Student: The target is the RNA-binding protein Hfq from a Bacillota bacterium, and the binder is an antibody Fv.
Target sequence: MNKLTQNLQDRFLDLLRSQNIAVTVYLLNGYQIKGVITGFDSFTIVVSDGTREDLIYKHAISTITPSRFVNFIPTKEKGENAESG
Starting binder, heavy chain then light chain: VH: QVQLVQSGAEVKKPGSSVKVSCKASGGFFRDTNISWVRQAPGQGLEWMGRIILMTGTANYAQKFQGRVTITADESTSTAYMELSSLRSEDTAVYYCASEDIYGFPPGNYFTIWGQGTMVTVSS VL: DIQMTQSPSSLSASVGDRVTITCRASQGILPFLAWYQQKPGKAPKLLIYDADRLQTGVPSRFSGSGSGTDFTFTISSLQPEDIATYYCQQNFKIPYTFGGGTKVEIK

Here is the predicted structure of the unmutated complex.
Amino acid sequence: MNKLTQNLQDRFLDLLRSQNIAVTVYLLNGYQIKGVITGFDSFTIVVSDGTREDLIYKHAISTITPSRFVNFIPTKEKGENAESG
Amino acid sequence: QVQLVQSGAEVKKPGSSVKVSCKASGGFFRDTNISWVRQAPGQGLEWMGRIILMTGTANYAQKFQGRVTITADESTSTAYMELSSLRSEDTAVYYCASEDIYGFPPGNYFTIWGQGTMVTVSS
Amino acid sequence: DIQMTQSPSSLSASVGDRVTITCRASQGILPFLAWYQQKPGKAPKLLIYDADRLQTGVPSRFSGSGSGTDFTFTISSLQPEDIATYYCQQNFKIPYTFGGGTKVEIK
Repeated sequence: MNKLTQNLQDRFLDLLRSQNIAVTVYLLNGYQIKGVITGFDSFTIVVSDGTREDLIYKHAISTITPSRFVNFIPTKEKGENAESG
Repeated sequence: QVQLVQSGAEVKKPGSSVKVSCKASGGFFRDTNISWVRQAPGQGLEWMGRIILMTGTANYAQKFQGRVTITADESTSTAYMELSSLRSEDTAVYYCASEDIYGFPPGNYFTIWGQGTMVTVSS
Repeated sequence: DIQMTQSPSSLSASVGDRVTITCRASQGILPFLAWYQQKPGKAPKLLIYDADRLQTGVPSRFSGSGSGTDFTFTISSLQPEDIATYYCQQNFKIPYTFGGGTKVEIK
């Protein structure tokens, strides 16, 4: 399992959570959950629509689509990676 | 490009049922959700319900619960909306509409619409 | 159900005018709102999704803004081909309700 891939996922989720960005969470069964991410851990995310929260297991998720553009690769971290490349 | 083609206009008596078809072509049928939206003459748009083709699950607006049934036949790439116990106020153009669940645009927005089916309910 | 109150119900403007239509939701819908254009005898056409995102192929004179309960649709410079009825629709929770529509005419 690639550590960079897991770190990018957590960075993406943390940006969405910290900036309170509305998302559509697409589930593998074709259902969709809309709200803001209020928390996550290694296996789950929590999505709130203001009146209820859903705890969603990451393995049931196909796609998380933000309602606006998110740049989750900060310039500082890109600079560190550019040193290595 | 996905296209939705609906069955032709119908004239029905009060108390009867109508079943409108919506045939999809040019895309992956089960990878979409199909909604039904109606518009009475001179009036606005009204969402009736949808079917999630991946699971066969249907959801209905409360106003139509018990009178509407939305189904699909994957072998013919066709969705159906059946409305029972028809009344004169059910006279409307009935549209099917699809959304791309793989996301351009993302979400439950209706990017592709059928041409509409006029249903007239008169005695 | 989430009620969508759209205003005005009709308006008349000259070619080149800025046109503004508003839509208010009865409860918060985040940015999950669409704007559709419908011409007589035709199915609606999606113009804007997620409140402010322009659908592919839609002219840049169309724009949208808002989040929560208050949303605005703007045509920056009205053209003759923009004569139509415009509808907002919330896509936050089923049933996906529409506003009452705004008929736009040329003076």
The structures and the verdicts on binding alike are computed, not measured. Residues are numbered straight along each chain, with H: and L: marking the binder's heavy and light chains and no prefix on the target's. In the first candidate, L:Phe32→Tyr is the only swap, in CDR-L1. Up, down, or flat for binding?

Tutor: Down, and by a large margin, in the predictions. In the parent, L:Phe32 lies against the target's Ala22, Val23 and Lys34. With Tyr there, the model no longer settles on a trustworthy arrangement, so there are no new contacts to read. Tyr keeps the ring but adds a polar hydroxyl, which may suit this largely nonpolar spot poorly. The parent stays.

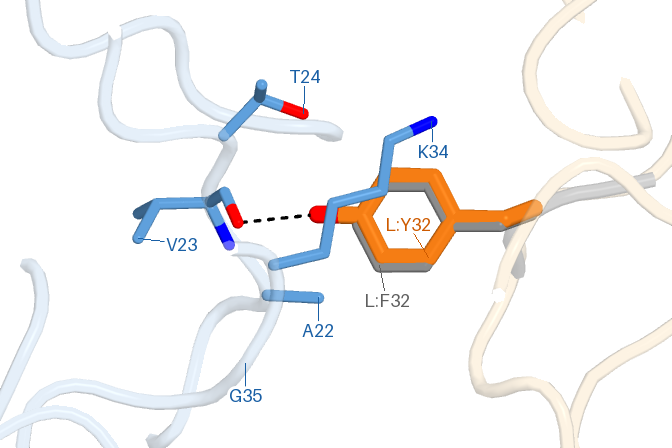
L:Phe32→Tyr in close-up, with the old side chain gray, the new one orange, and the target's Ala22, Val23, Thr24, Lys34 and Gly35 blue. Only one of the repeated predictions is pictured each time, with dashes for its possible hydrogen bonds; the text goes by what most predictions agree on, which may be fewer bonds.

Student: The next candidate makes two swaps: H:Ile52→Leu in CDR-H2 and L:Leu30→Ile in CDR-L1. What do they do to the interaction with the target?

Tutor: Together they are predicted to loosen it badly. H:Ile52 sits on the target's Gly30 and Tyr31, while L:Leu30 sits on Ala22 and Gly35. Neither replacement gets a reliable placement. Both swaps trade one branched, greasy side chain for another of the same size, so shape may matter here, but the pair can't tell us which swap does the harm. The parent is unchanged.

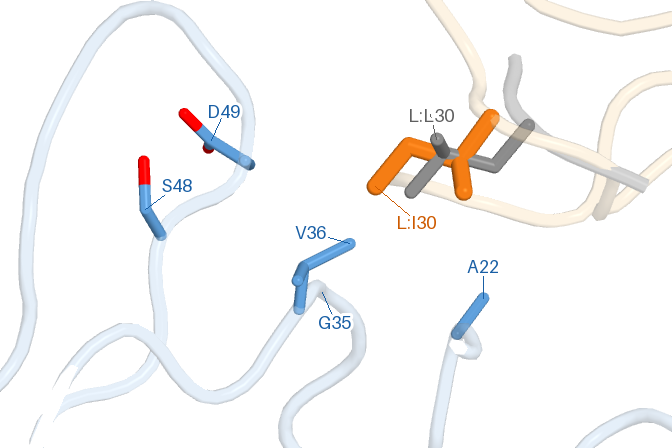
L:Leu30→Ile in close-up, with the target's Ala22, Gly35, Val36, Ser48 and Asp49.

Student: Now L:Lys93→Met, in CDR-L3. Does it make this a weaker binder?

Tutor: Yes, a much weaker one by prediction. L:Lys93 forms a salt bridge with the target's Asp49. Met is similarly long but uncharged, so it can't replace that bridge, and the modelled complex loses its definition. Losing the charge is the likely reason. We keep the parent.

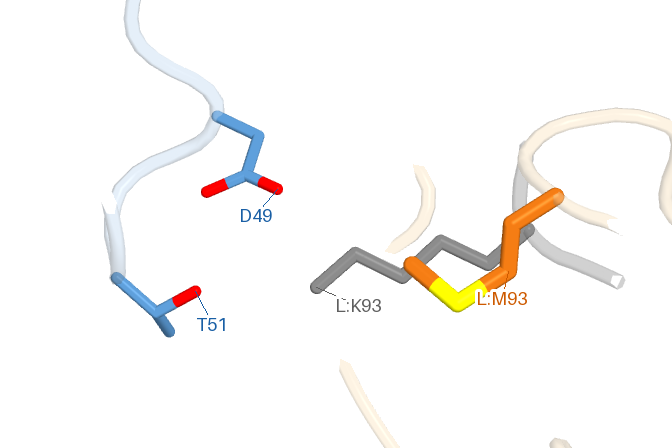
L:Lys93→Met in close-up, with the target's Asp49 and Thr51.

Student: If we're deciding which designs to keep, should L:Asp50→Asn, in CDR-L2, bind worse than the parent?

Tutor: Yes, worse is the prediction, though the drop is not among the large ones. L:Asp50 touches the target's Ser67. Asn is nearly the same size but lacks the negative charge, and its pose can't be relied on. The parent's contact is simple packing, not a charge pair, so the contacts don't explain the loss. The swap is dropped.

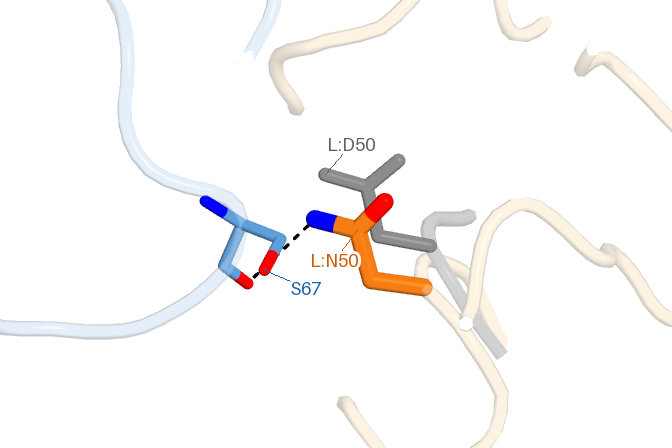
L:Asp50→Asn in close-up, with the target's Ser67.

Student: Back to CDR-L3 with L:Lys93→Ser. Should I expect a boost?

Tutor: No, expect a steep predicted decline. The parent's Lys reaches Asp49 with a positive charge; Ser is short and neutral, and the model finds no dependable pose for it. Met and Ser differ in size and polarity, yet both lack the charge, which fits the idea that the salt bridge matters. The parent carries on.

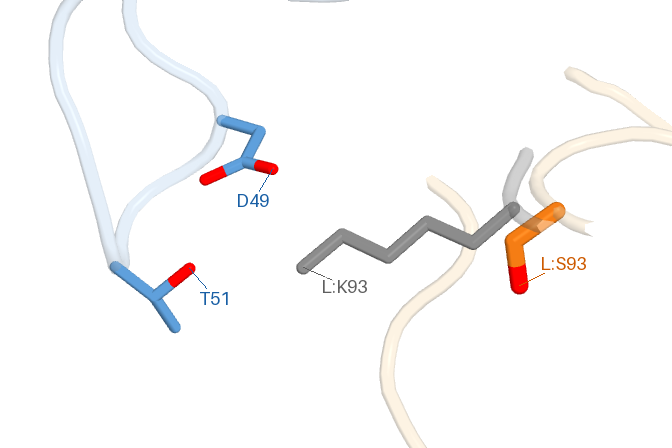
L:Lys93→Ser in close-up, with the target's Asp49 and Thr51.

Student: One residue earlier, L:Phe92→Trp. How well does the binder do after that?

Tutor: Probably much less well than before, on the model's reckoning. L:Phe92 lies against the target's Lys34 and Asp49. Trp is also aromatic but bulkier, and the complex is no longer predicted with confidence. The extra size may be more than this spot can take. The parent holds its place.

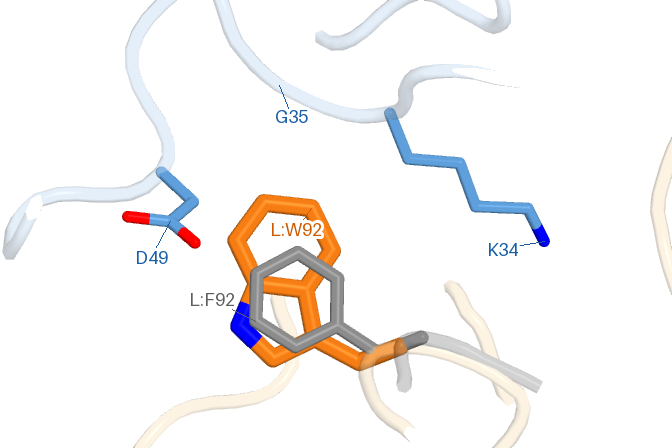
L:Phe92→Trp in close-up, with the target's Lys34, Gly35 and Asp49.

Student: On the heavy chain, take H:Asn108→His in CDR-H3. Up, down, or flat?

Tutor: Down, again a large predicted drop. H:Asn108 hydrogen-bonds to the target's Gln32 and Lys34. His is polar too, but its ring is bulkier, which may be why the arrangement is lost. No confident new contacts stand in for the old ones, so the parent remains.

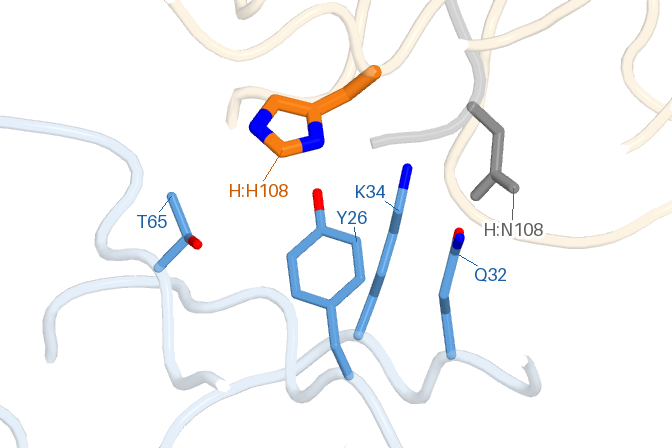
H:Asn108→His in close-up, the variant laid onto the earlier design's pose, with the target's Tyr26, Gln32, Lys34 and Thr65.

Student: And L:Asn91→Gly, in CDR-L3: what does it do to the interaction?

Tutor: It is expected to loosen it severely. L:Asn91 hydrogen-bonds to the target's Lys34 through its own backbone, not its side chain.

Student: Glycine has a backbone too, so couldn't it do the same?

Tutor: In principle, yes, so the contact alone doesn't explain the result. Glycine is more flexible, and the loop may hold its shape less well. The predicted pose is unreliable, and the parent stays.

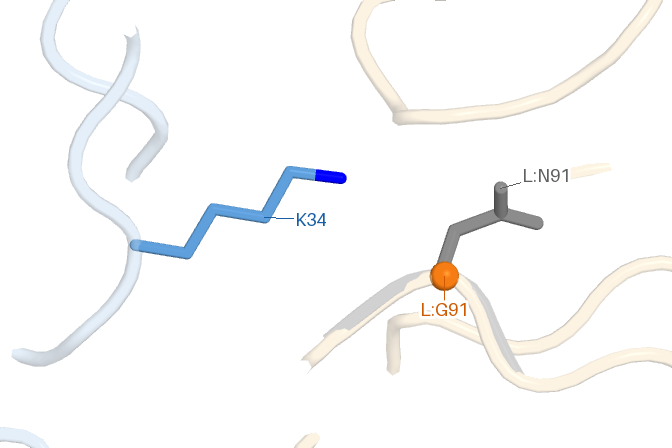
L:Asn91→Gly in close-up, the variant laid onto the earlier design's pose, with the target's Lys34.

Student: Next is a pair, H:Pro106→Ala in CDR-H3 and L:Phe92→Lys in CDR-L3. Is the result a weaker binder?

Tutor: Yes, far weaker as modelled. H:Pro106 rests on the target's Tyr26 and Thr65, and L:Phe92 on Lys34 and Asp49. Ala offers less surface, while Lys swaps a ring for a positive charge near the target's own Lys34. Either could hurt, and the pair doesn't separate them. With no firm pose to read, we return to the parent.

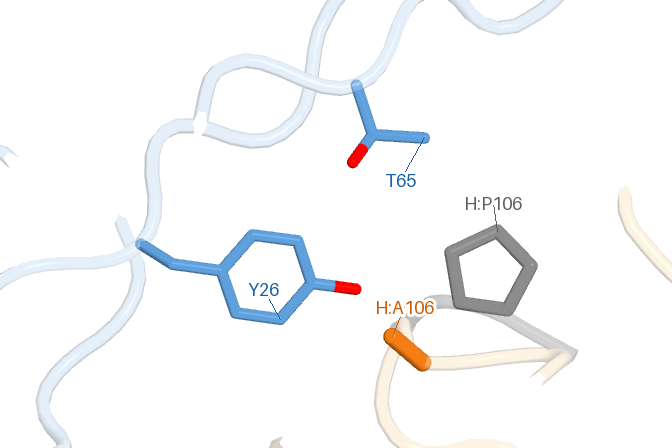
H:Pro106→Ala in close-up, the variant laid onto the earlier design's pose, with the target's Tyr26 and Thr65.

Student: Then H:Gly107→Ile, in CDR-H3. Should this one bind worse than the parent?

Tutor: No, it is predicted to bind better. Oddly, position 107 itself gives something up: Gly's backbone hydrogen bond to the target's Tyr26 goes, and Ile makes only slight contact there. The gains are next door. H:Ile101 now packs against Tyr26, H:Tyr102 hydrogen-bonds to the backbone of Leu28, and H:Pro106 reaches Thr63. The swap may help by resettling the loop. It is carried forward, so the parent now has H:Ile107.

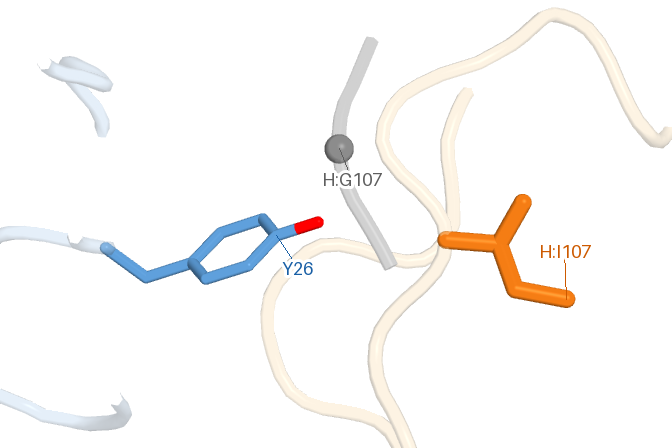
H:Gly107→Ile in close-up, the old binder laid onto the new pose, with the target's Tyr26.

Student: On that new parent, H:Ile52→Thr in CDR-H2. Should I expect a boost?

Tutor: No, expect a predicted decline, a clear one. Thr still touches the target's Gly30 and Tyr31, as Ile does. Elsewhere, H:Glu99 gains a hydrogen bond to Gln32, but H:Asn33 loses its bond to the backbone of Gly30, H:Tyr102 loses its bond to the backbone of Leu28, and H:Pro106 leaves Thr65. Thr is smaller and more polar than Ile, so it probably fills this spot less well. The parent keeps Ile.

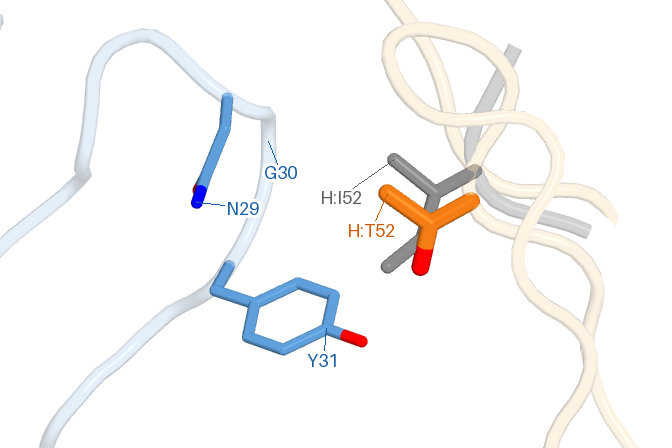
H:Ile52→Thr in close-up, with the target's Asn29, Gly30 and Tyr31.

Student: What about H:Ile52→Phe together with L:Arg53→Lys, in CDR-L2? How well does it bind after both?

Tutor: Probably less well than the parent, going by the prediction. Phe keeps contact with Gly30 and Tyr31. At L:53, Arg's side chain hydrogen-bonds to the backbone of the target's Pro66 and Ser67, while Lys keeps only Ser67. H:Pro106 also leaves Thr65. Phe's bulk or the lost Pro66 bond might be to blame; we can't say which. Neither swap is kept.

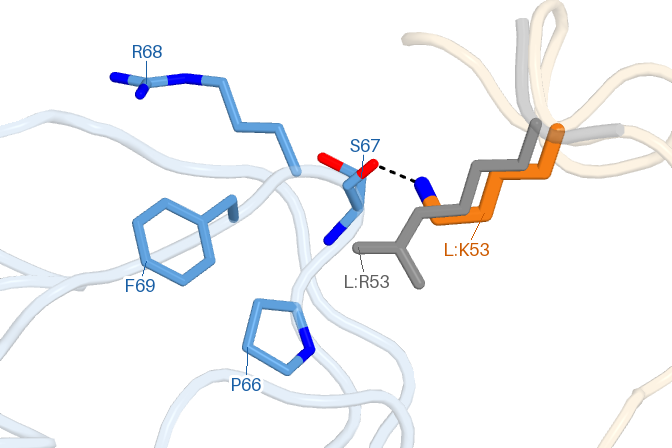
L:Arg53→Lys in close-up, with the target's Pro66, Ser67, Arg68 and Phe69.

Student: Another pair: H:Tyr102→Phe in CDR-H3 and L:Arg53→Asn in CDR-L2. Up, down, or flat?

Tutor: Up, in the predictions. Phe lacks Tyr's hydroxyl, so the hydrogen bond to the backbone of Leu28 goes, but its ring packs on the target's Leu28 and Ser62. L:Asn53, like Lys before it, bonds only to the backbone of Ser67. There are losses as well: H:Asn108 no longer packs on Lys34, and L:Asn91 drops its backbone bond to Lys34. The nonpolar packing may outweigh these, but the swaps came together, so neither earns the credit alone. Both enter the parent.

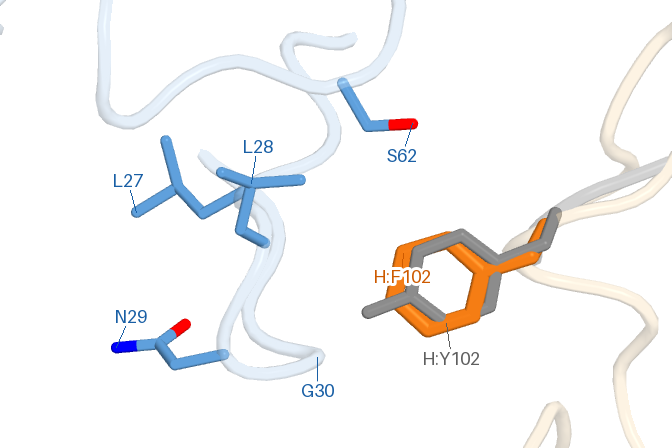
H:Tyr102→Phe in close-up, with the target's Leu27, Leu28, Asn29, Gly30 and Ser62.

Student: With those in place, H:Asn59→His in CDR-H2 plus L:Phe32→Asp in CDR-L1. What happens to the interaction?

Tutor: It is predicted to loosen drastically. H:Asn59 only grazes the target's Tyr31, whereas L:Phe32 covers Ala22, Val23 and Lys34. Asp replaces that ring with a small, charged group, a plausible cause given how much contact Phe makes, though the pair doesn't prove it. The model can't place either new residue securely. The parent is retained.

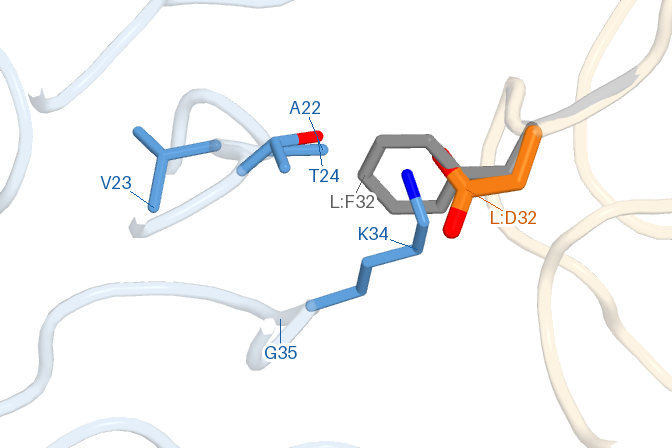
L:Phe32→Asp in close-up, the variant laid onto the earlier design's pose, with the target's Ala22, Val23, Thr24, Lys34 and Gly35.

Student: H:108 again, now H:Asn108→Asp. Does that make a weaker binder?

Tutor: Not weaker; stronger, by prediction. The parent's Asn bonds to Tyr26 through its backbone and to Gln32 and Lys34 through its side chain. Asp keeps the backbone bond and the packing on Tyr26 and Gln32, adds a side-chain bond to Tyr26, and forms a salt bridge with Lys34. It is close to Asn in size but negatively charged, which likely suits the positive Lys34. Asp108 joins the parent.

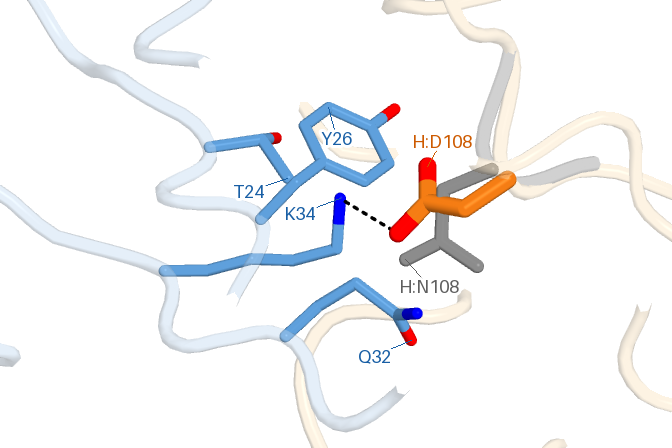
H:Asn108→Asp in close-up, with the target's Thr24, Tyr26, Gln32 and Lys34.

Student: Now L:Phe32→Arg, in CDR-L1. Should it bind worse than this parent?

Tutor: Yes, far worse, as computed. Phe's contacts with Ala22, Val23 and Lys34 have no trustworthy replacement. Arg is long and positively charged, and probably fits badly beside nonpolar residues and the target's own Lys. The parent stands.

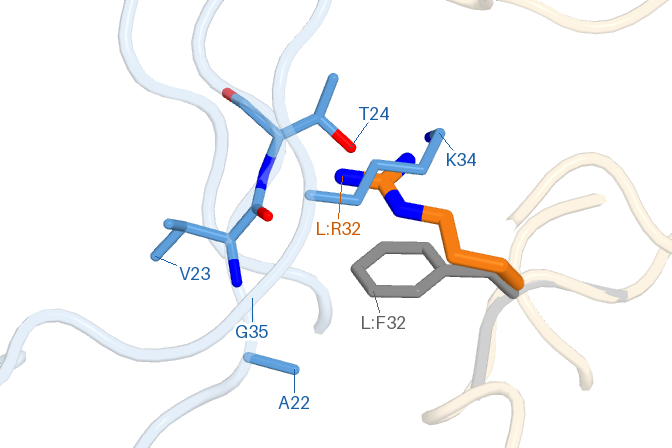
L:Phe32→Arg in close-up, the variant laid onto the earlier design's pose, with the target's Ala22, Val23, Thr24, Lys34 and Gly35.

Student: So which design finishes best?

Tutor: The parent with H:Phe102, H:Ile107, H:Asp108 and L:Asn53, predicted to bind far better than the starting design.
Best design, heavy chain then light chain: VH: QVQLVQSGAEVKKPGSSVKVSCKASGGFFRDTNISWVRQAPGQGLEWMGRIILMTGTANYAQKFQGRVTITADESTSTAYMELSSLRSEDTAVYYCASEDIFGFPPIDYFTIWGQGTMVTVSS VL: DIQMTQSPSSLSASVGDRVTITCRASQGILPFLAWYQQKPGKAPKLLIYDADNLQTGVPSRFSGSGSGTDFTFTISSLQPEDIATYYCQQNFKIPYTFGGGTKVEIK

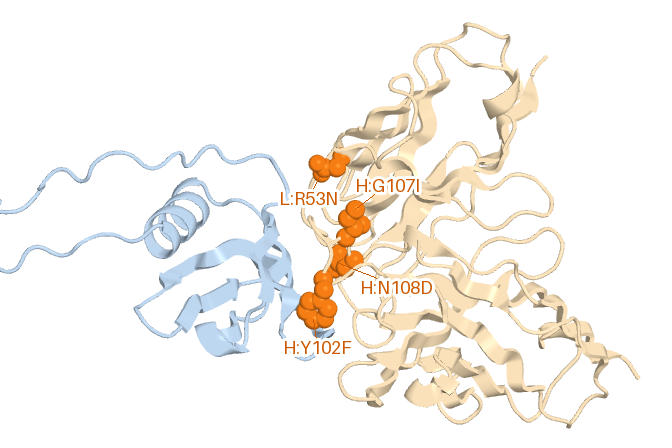
The whole final complex, with the target pale blue, the binder pale orange, and the side chains that differ from the start as orange spheres.

Student: What does this target want from a binder, then?

Tutor: The predictions favor matching charges at two points: a negative side chain at H:108 for Lys34, and a positive one at L:93 for Asp49. Avoid His at the first and neutral residues at the second. They also favor Phe at L:32, against Ala22, Val23 and Lys34; adding a hydroxyl or a charge there goes with large losses, though Asp was tried only alongside another swap. Keep Phe at L:92 too, since Trp alone fares far worse.

At H:52, Ile is the safest choice over Gly30 and Tyr31: Thr alone is worse, while Leu and Phe were only tested in pairs. In CDR-H3, Ile at H:107 helps, apparently through its neighbours. Phe at H:102 and Asn at L:53 help as a pair, with their shares unknown. Leave L:Asn91 and L:Asp50 alone, even though the contacts don't say why. And keep H:Pro106 against Tyr26, more cautiously, because its one replacement came with a second swap.